Shaping an antibody interface against an antibiotic biosynthesis monooxygenase

A surface rich in glutamine, glutamate, arginine and lysine is already well served by water. A binder that covers it must make up for the hydrogen bonds it displaces, while finding enough nonpolar surface to pack against. That is the problem at this largely helical site on an antibiotic biosynthesis monooxygenase from Burkholderiales. All the structures and changes in binding described here come from computation, not measurement.

Target sequence: MPNASASDPAAPVFRVDKFVVPAEALPEVIAQIKRVHTILEKVPGCLRRRVLSQTGGAGEFNVINYIEWASADAIAAAVQLVQQQFEHEGFDPAAFMKQLGVRADMGFYSEV

Starting antibody Fv: VH: QVQLQESGAELVRPGASVKLSCKASGYTFTNYRINWVKQRPGQGLEWIGNIKPGNGNTNYNQKFKDKATLTVDKSSNTAYIQLSSPTSEDSAVYYCTRLYHFIDYWGQGTTLTVSA VL: DIQLTQSPALMSASPGEKVTMTCSASSSVLLFYWYQQKPRSSPKPWIYLVDNLASGVPARFSGSGSGTSYSLTISSMEAEDAATYYCQQHGISSTTFGGGTKLELK

This is the structural model for those sequences.
Amino acid sequence: MPNASASDPAAPVFRVDKFVVPAEALPEVIAQIKRVHTILEKVPGCLRRRVLSQTGGAGEFNVINYIEWASADAIAAAVQLVQQQFEHEGFDPAAFMKQLGVRADMGFYSEV
Amino acid sequence: QVQLQESGAELVRPGASVKLSCKASGYTFTNYRINWVKQRPGQGLEWIGNIKPGNGNTNYNQKFKDKATLTVDKSSNTAYIQLSSPTSEDSAVYYCTRLYHFIDYWGQGTTLTVSA
Amino acid sequence: DIQLTQSPALMSASPGEKVTMTCSASSSVLLFYWYQQKPRSSPKPWIYLVDNLASGVPARFSGSGSGTSYSLTISSMEAEDAATYYCQQHGISSTTFGGGTKLELK
């Protein structure tokens, strides 16, 4: 479990994944993030899901995956469900990103 | 477009091993599992097992683990199912399938007839 | 292994009738699907992840359920809906299909 339990176990936890996605890979990467969101819709405690595209600024990350969780327990249930789907498909997220030239910065955050 | 092209109909004698093929196109073959499904005439669907082509890892329905052997040829993007010691109970349509973004892509099926 | 039991095995409906068929699992399942199959054709994905319609599936179809109990509903029967419907679930290393419900046009 990432730092989901760092301060208040009952407080919302925010997952923010930042990606550098080559232009030719954008449709496939965005589609993949959205299919994970479809799975997350079934998980109690997944409060909000957003896929964001960069519209300005000098930052290097052009795609953001943003998820709000009610608790760390909801994250554990979601991880299990996503892993079950990925294993059934044979899908390897790390290999997917490497093959498409995607760089990622993935993390969990709490509101301060 | 994902496509799974299966081999043509087969007629075999009991006991004569048979190998059916499924050629994949439209995606990176090594990244996703190929499943095999059996359907006897007028009956339902039975999952046989699957294989991940990149590493050869297999999962089998216990019912079929002594009947079916799943293999791949990565150079030709082809998955295979070999049926040992066929009997009339093995006469069926055999499908290969692959799940992608919740869409299960199905081959057209290969009819196997084991003549008595 | 998880067993899926579909009910009824055979049913018929007149055009315009509401149709509901069920699929019961021997234990709680997470990833659940429905397929439509017509004679001499391979099965087609119909409903994925309980209640999401596959591309091209008419809006008169819906899926519902959780845990061990799932349903497929047609709000108003059409002639083209006559087919066999299979439920399916998958775990990490296994897959199970139900026995099918054959839906005939009355």

Binder residues are labelled VH or VL and numbered sequentially along each chain, without an antibody numbering scheme. At the start, the third VH loop lies against the target helix running through A31 to I39, and the first VH loop meets target E87 to F91. VL reaches target K42 and the helical stretch from L81 to H88.

1. The first candidate swaps L to V at position 99 of VH and H to F at position 90 of VL. The leucine rests against target E89, while the histidine touches target Q85 and H88 and hydrogen-bonds to Q85. The ranking is about unchanged, so the starting design stays. Valine touches both target H88 and E89. Phenylalanine keeps the H88 contact and a backbone bond to target Q84, but its ring cannot supply the bond to Q85. The swaps may each be neutral, or they may cancel.

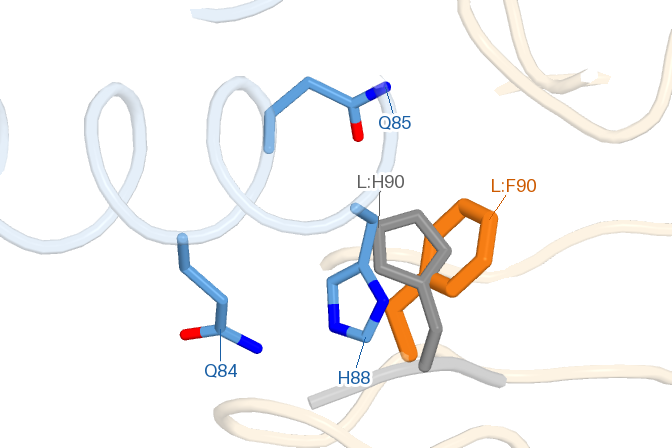
H to F at VL position 90 is shown near target Q84, Q85 and H88, with the old side chain gray, the new one orange and target residues blue. In every panel, a dashed line is a polar contact in that particular model; the description keeps to bonds found in a majority of the models.

2. Next come H to T at position 101 of VH and L to Y at position 49 of VL. The histidine lies against target A31, Q32 and R35, bonding to Q32, and the leucine covers target T38 and I39. This candidate ranks far worse and is dropped. It has no reliably modelled placement, so its contacts are unknown. Threonine may be too short or tyrosine too bulky, but their effects cannot be separated.

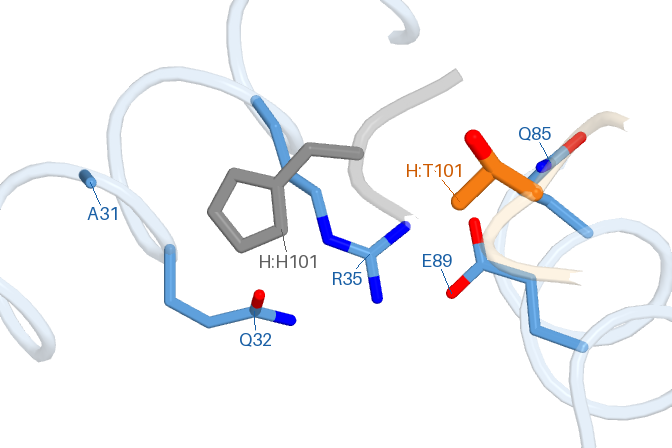
H to T at VH position 101 is laid onto the earlier design's pose, near target A31, Q32 and R35.

3. This candidate carries R to N at position 33 of VH and T to Y at position 95 of VL. The arginine forms a salt bridge with target E87, bonds to its backbone and lies along E89 and G90. The threonine only grazes target H88. The predicted effect is positive, and this becomes the best design so far. Asparagine bonds to the backbone at target E87 and H88 and preserves a backbone-to-backbone bond with E89. Tyrosine presses against target H88, bonding to both its side chain and backbone. These gains plausibly outweigh the lost salt bridge and the lost contact between VH K52 and target G90, though neither swap can take the credit alone.

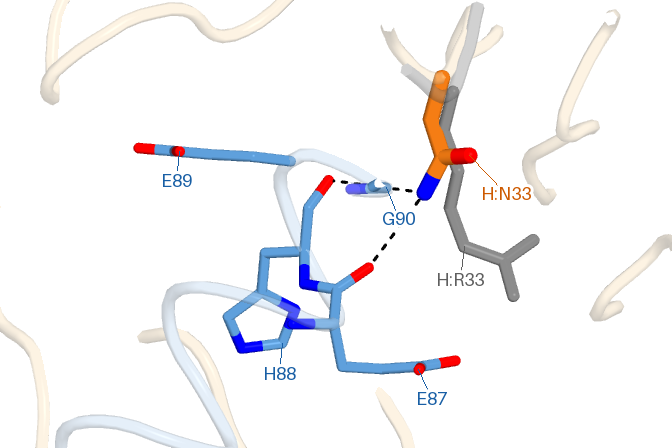
R to N at VH position 33 is shown beside target E87, H88, E89 and G90.

4. L to V at position 99 of VH now returns by itself. In the best design so far, the leucine touches target H88 and E89. The candidate is expected to be a stronger binder, and the valine is carried forward. It touches the same residues, while the backbone of VH F102 gains a hydrogen bond to target E89. The shorter, beta-branched side chain may let the loop settle more favorably. Candidate 1 shows no such benefit, but it has a different background and a second swap.

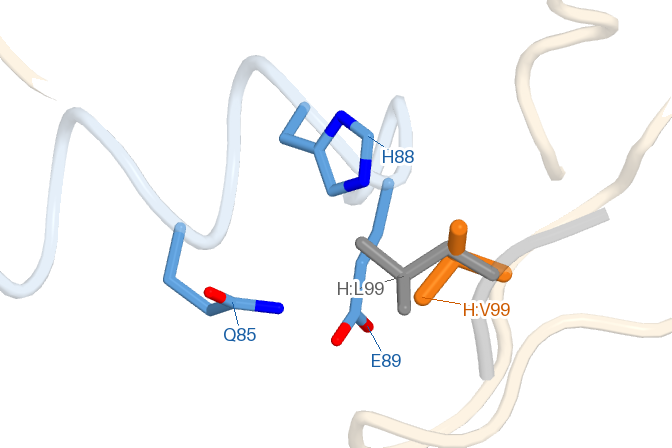
L to V at VH position 99 is shown with target Q85, H88 and E89.

5. The swap here is N to I at position 50 of VH, where the asparagine just brushes target H88. The predicted effect is strongly negative, so asparagine stays. Isoleucine makes equally little contact, but the interface shifts around it. Backbone bonds to target Q84 and Q85 appear, while VH N33 leaves target G90, VH V99 leaves target H88 and VH H101 loses its bond to target Q32. The asparagine probably matters by supporting its neighbors.

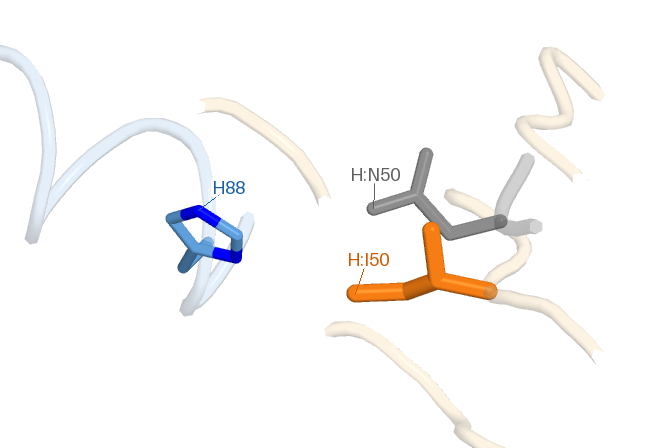
N to I at VH position 50 is shown near target H88.

6. N to D at position 33 of VH is paired with N to R at position 52 of VL. The VH asparagine bonds to the target backbone from E87 to E89, and the VL asparagine skims target T38 and K42. A much weaker binder is expected, and neither swap is kept. The complex cannot be modelled with confidence. Aspartate lacks asparagine's amide donor and would put negative charge near target E87 and E89, a plausible penalty, although the arginine may also contribute.

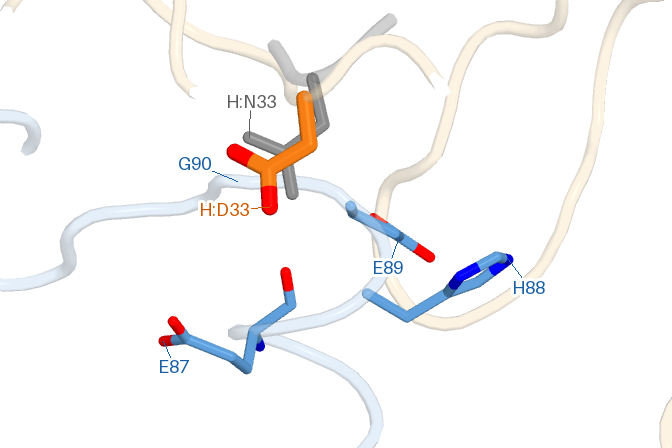
N to D at VH position 33 is overlaid on the earlier design's pose, beside target E87 through G90.

7. Both swaps in this candidate are in VH: N to L at position 35 and F to W at position 102. The asparagine hardly reaches target H88, whereas the phenylalanine sits among target R35, T38, I39 and Q85. The pair ranks much worse and is set aside. No dependable arrangement of the complex emerges. Tryptophan may crowd the helices, or leucine may disturb polar interactions within the antibody.

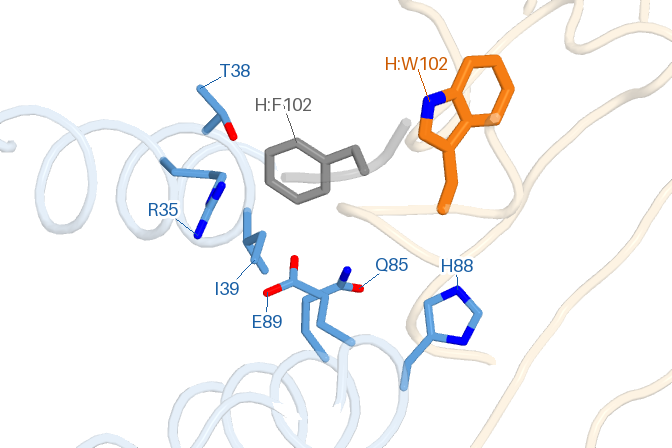
F to W at VH position 102 is shown with target R35, T38, I39 and Q85.

8. Now consider N to F at position 33 of VH with Y to H at position 95 of VL. The asparagine follows the target backbone from E87 to G90, and the tyrosine leans on and bonds to target H88. The predicted effect is large and negative, leaving the best design so far unchanged. The binder's placement is too uncertain to assign contacts. Phenylalanine cannot reproduce the amide's hydrogen bonds and histidine has less reach than tyrosine, so either could be responsible.

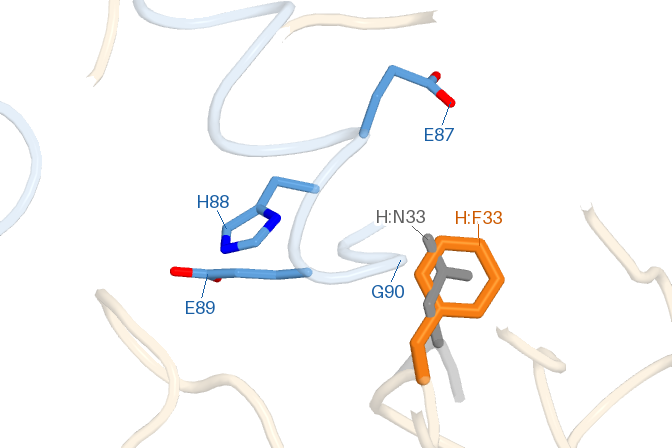
N to F at VH position 33 is shown alongside target E87 through G90.

9. Adjacent VH residues change together, Y to E at position 100 and H to L at position 101. The tyrosine has only marginal contact with target E89, while the histidine meets target A31, Q32 and R35 and bonds to Q32. This candidate ranks far worse and is discarded. Glutamate forms a salt bridge with target R35, and leucine lies against target R35, I39 and Q85. However, VH F102 loses target I39 and Q85, and VH V99 loses target E89. The loop seems to rearrange at a cost that the new contacts do not repay.

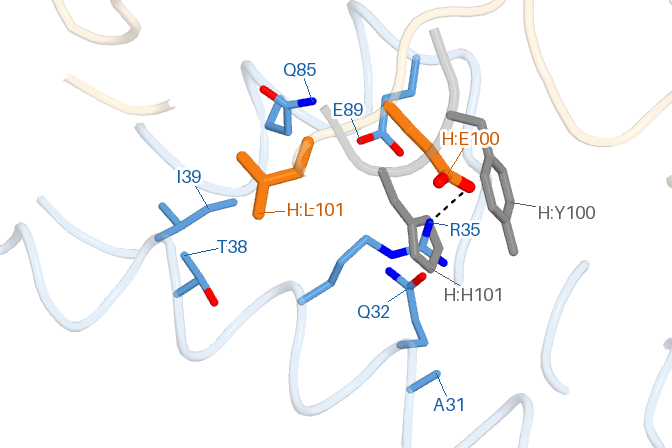
Y to E at VH position 100 and H to L at VH position 101 are shown with target Q32, R35, I39, Q85 and E89.

10. H to F at position 90 of VL is tried alone. The histidine bonds to target Q85 and touches target H88. The predicted effect is roughly neutral, and the swap is not adopted. Phenylalanine keeps the H88 contact without the Q85 bond. Elsewhere, VH Y100 picks up target Q32 and R35, as VH H101 loses its Q32 bond, VH F102 leaves R35 and VH V99 leaves H88. The bond to Q85 appears dispensable, or at least replaceable.

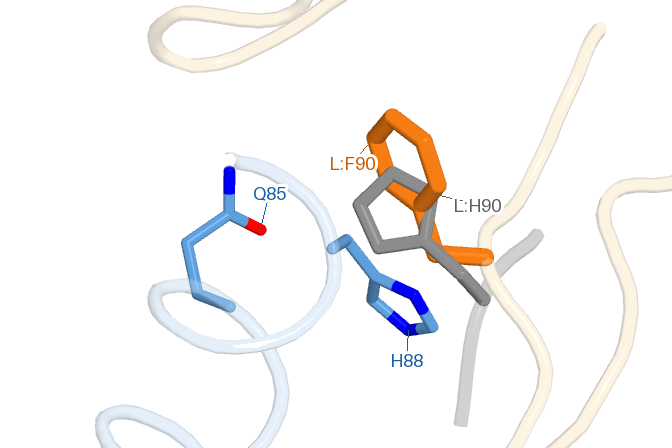
H to F at VL position 90 is shown next to target Q85 and H88.

11. This candidate swaps Y to N at position 32 and V to H at position 99, both in VH. The tyrosine now only grazes target E89, and the valine rests against target H88 and E89. It is expected to be a far weaker binder and goes no further. The new residues keep much the same contacts, so these alone do not explain the drop. Among other shifts, VH H101 trades target Q32 for T38 and Q85, and VH F102 leaves target R35. A larger, polar residue at VH position 99 may displace the loop, but losing the tyrosine could matter too.

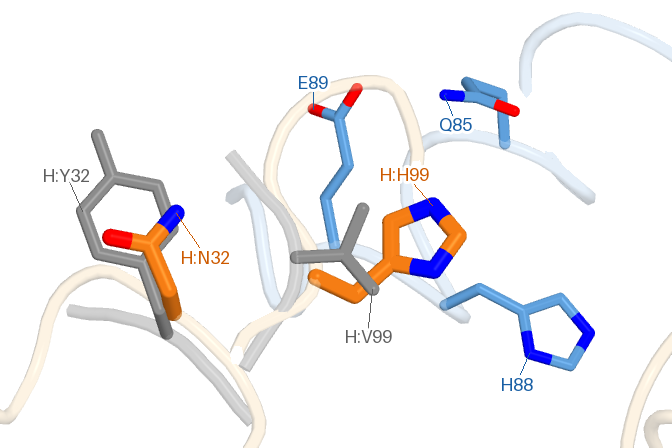
Y to N at VH position 32 and V to H at VH position 99 are shown near target Q85, H88 and E89.

12. H to I at position 101 of VH is combined with H to F at position 90 of VL. The VH histidine contacts target A31, Q32 and R35, and the VL histidine contacts target Q85 and H88. The candidate ranks better, and both swaps enter the best design so far. Isoleucine lies against target R35, with backbone bonds to Q85 and E89, and phenylalanine stays on target H88. VH Y100 gains target R35, VL L30 gains target P44 and VL L31 gains target K42, while VH F102 withdraws from target R35, T38 and I39. Since the VL swap alone is neutral on this same background, the gain probably comes from isoleucine, alone or in concert with it. Greasiness or branching is no guarantee, because leucine and threonine here belong to much poorer candidates, albeit with other partner swaps.

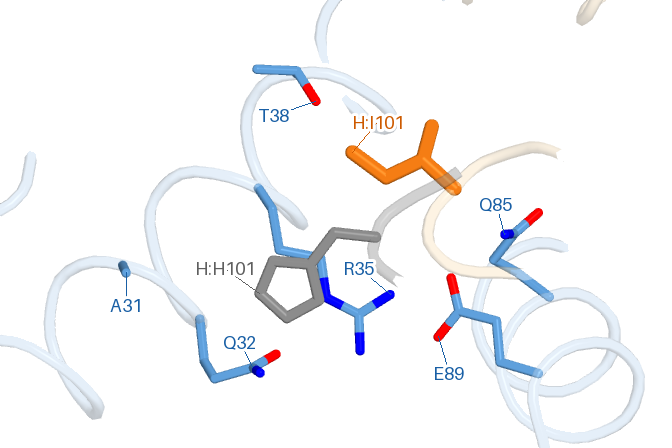
H to I at VH position 101 is shown with target Q32, R35, Q85 and E89.

13. The next pair is N to A at position 33 of VH and Y to T at position 95 of VL. The asparagine bonds to the backbone of target E87 and H88, and the tyrosine touches H88 and bonds to its backbone. The predicted effect is negative, so both old residues stay. Alanine retains only the backbone-to-backbone bond with target E89, and threonine makes no consistent contact. VH K52 and VH N59 engage target E87, apparently without making up for the lost hold around H88.

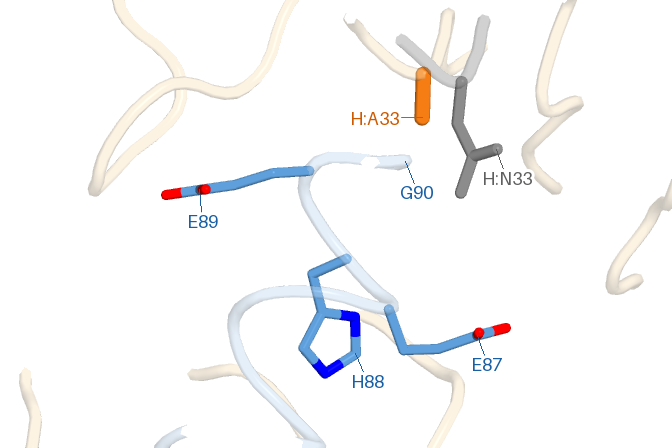
N to A at VH position 33 is shown beside target E87 through G90.

14. K to R at position 52 of VH replaces a lysine that scarcely reaches target G90. The candidate ranks about level, and lysine is retained. Arginine forms a salt bridge with target E87, touches G90 and bonds to its backbone. The cost of stripping water from charged groups and ordering a flexible side chain may offset these additions.

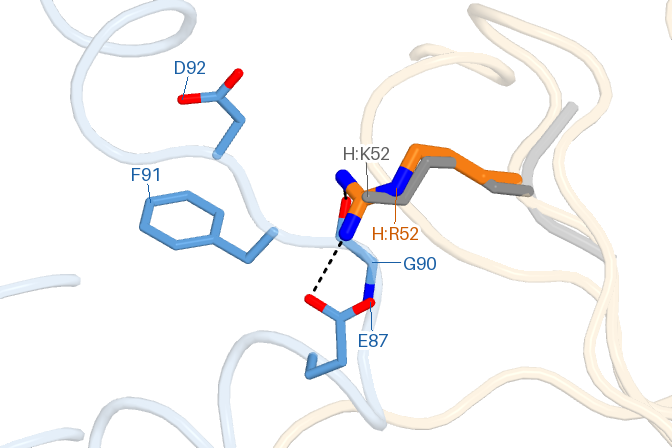
K to R at VH position 52 is shown near target E87, G90, F91 and D92.

15. K to R at position 52 of VH is joined by Y to E at position 100 of VH. The lysine brushes target G90, and the tyrosine lies against target R35. Predicted binding is essentially unchanged, and neither swap is taken up. Arginine again pairs with target E87, glutamate pairs with target R35, VH I101 reaches target I39, and the backbone of VL L49 bonds to target K42. Salt bridges again seem to offer little net gain. Glutamate's tolerance here suggests that the drop in candidate 9 reflects the leucine or the combination, though the backgrounds differ.

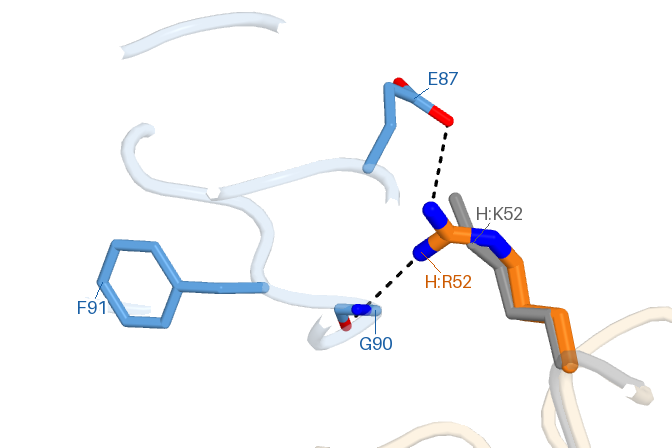
K to R at VH position 52 is shown with target E87, G90 and F91.

The overall best is candidate 12, which ranks far better than the start and has a confidently predicted interface. It carries R to N at position 33, L to V at position 99 and H to I at position 101 in VH, with H to F at position 90 and T to Y at position 95 in VL.

Final design: VH: QVQLQESGAELVRPGASVKLSCKASGYTFTNYNINWVKQRPGQGLEWIGNIKPGNGNTNYNQKFKDKATLTVDKSSNTAYIQLSSPTSEDSAVYYCTRVYIFIDYWGQGTTLTVSA VL: DIQLTQSPALMSASPGEKVTMTCSASSSVLLFYWYQQKPRSSPKPWIYLVDNLASGVPARFSGSGSGTSYSLTISSMEAEDAATYYCQQFGISSYTFGGGTKLELK

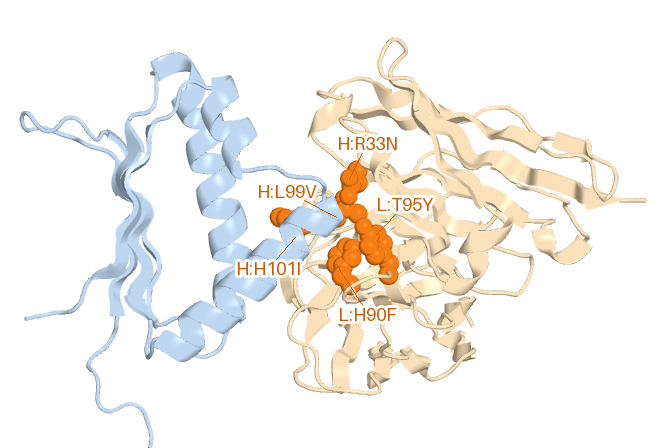
The whole final complex is shown with the target pale blue, the binder pale orange and the side chains that differ from the start as orange spheres.

The predictions favor a binder that holds the target's E87 to G90 segment by its backbone and surrounds H88. A small neutral amide at VH 33 and a tyrosine at VL 95 do this as a pair, supported by a compact valine at VH 99. VL 90 accepts either histidine or phenylalanine against target H88. Along the other helix, the favored design places VH I101 and VH Y100 against target R35. It also retains VL L49 on target T38 and I39, VL D51 paired with target K42, and VL L30 and L31 nearby, although their individual contributions are untested.

The predictions disfavor isoleucine at VH 50, despite its slight contact with the target. Paired swaps also suggest avoiding acidic or bulky residues at VH 33, histidine at VH 99, leucine at VH 35 or 101, and larger aromatics at VH 102 or VL 49, without isolating any one cause. Extra salt bridges to target E87 or R35 bring no clear predicted gain. On this polar surface, the modelled advantage lies with hydrogen bonds involving the backbone and side chains of well-matched size.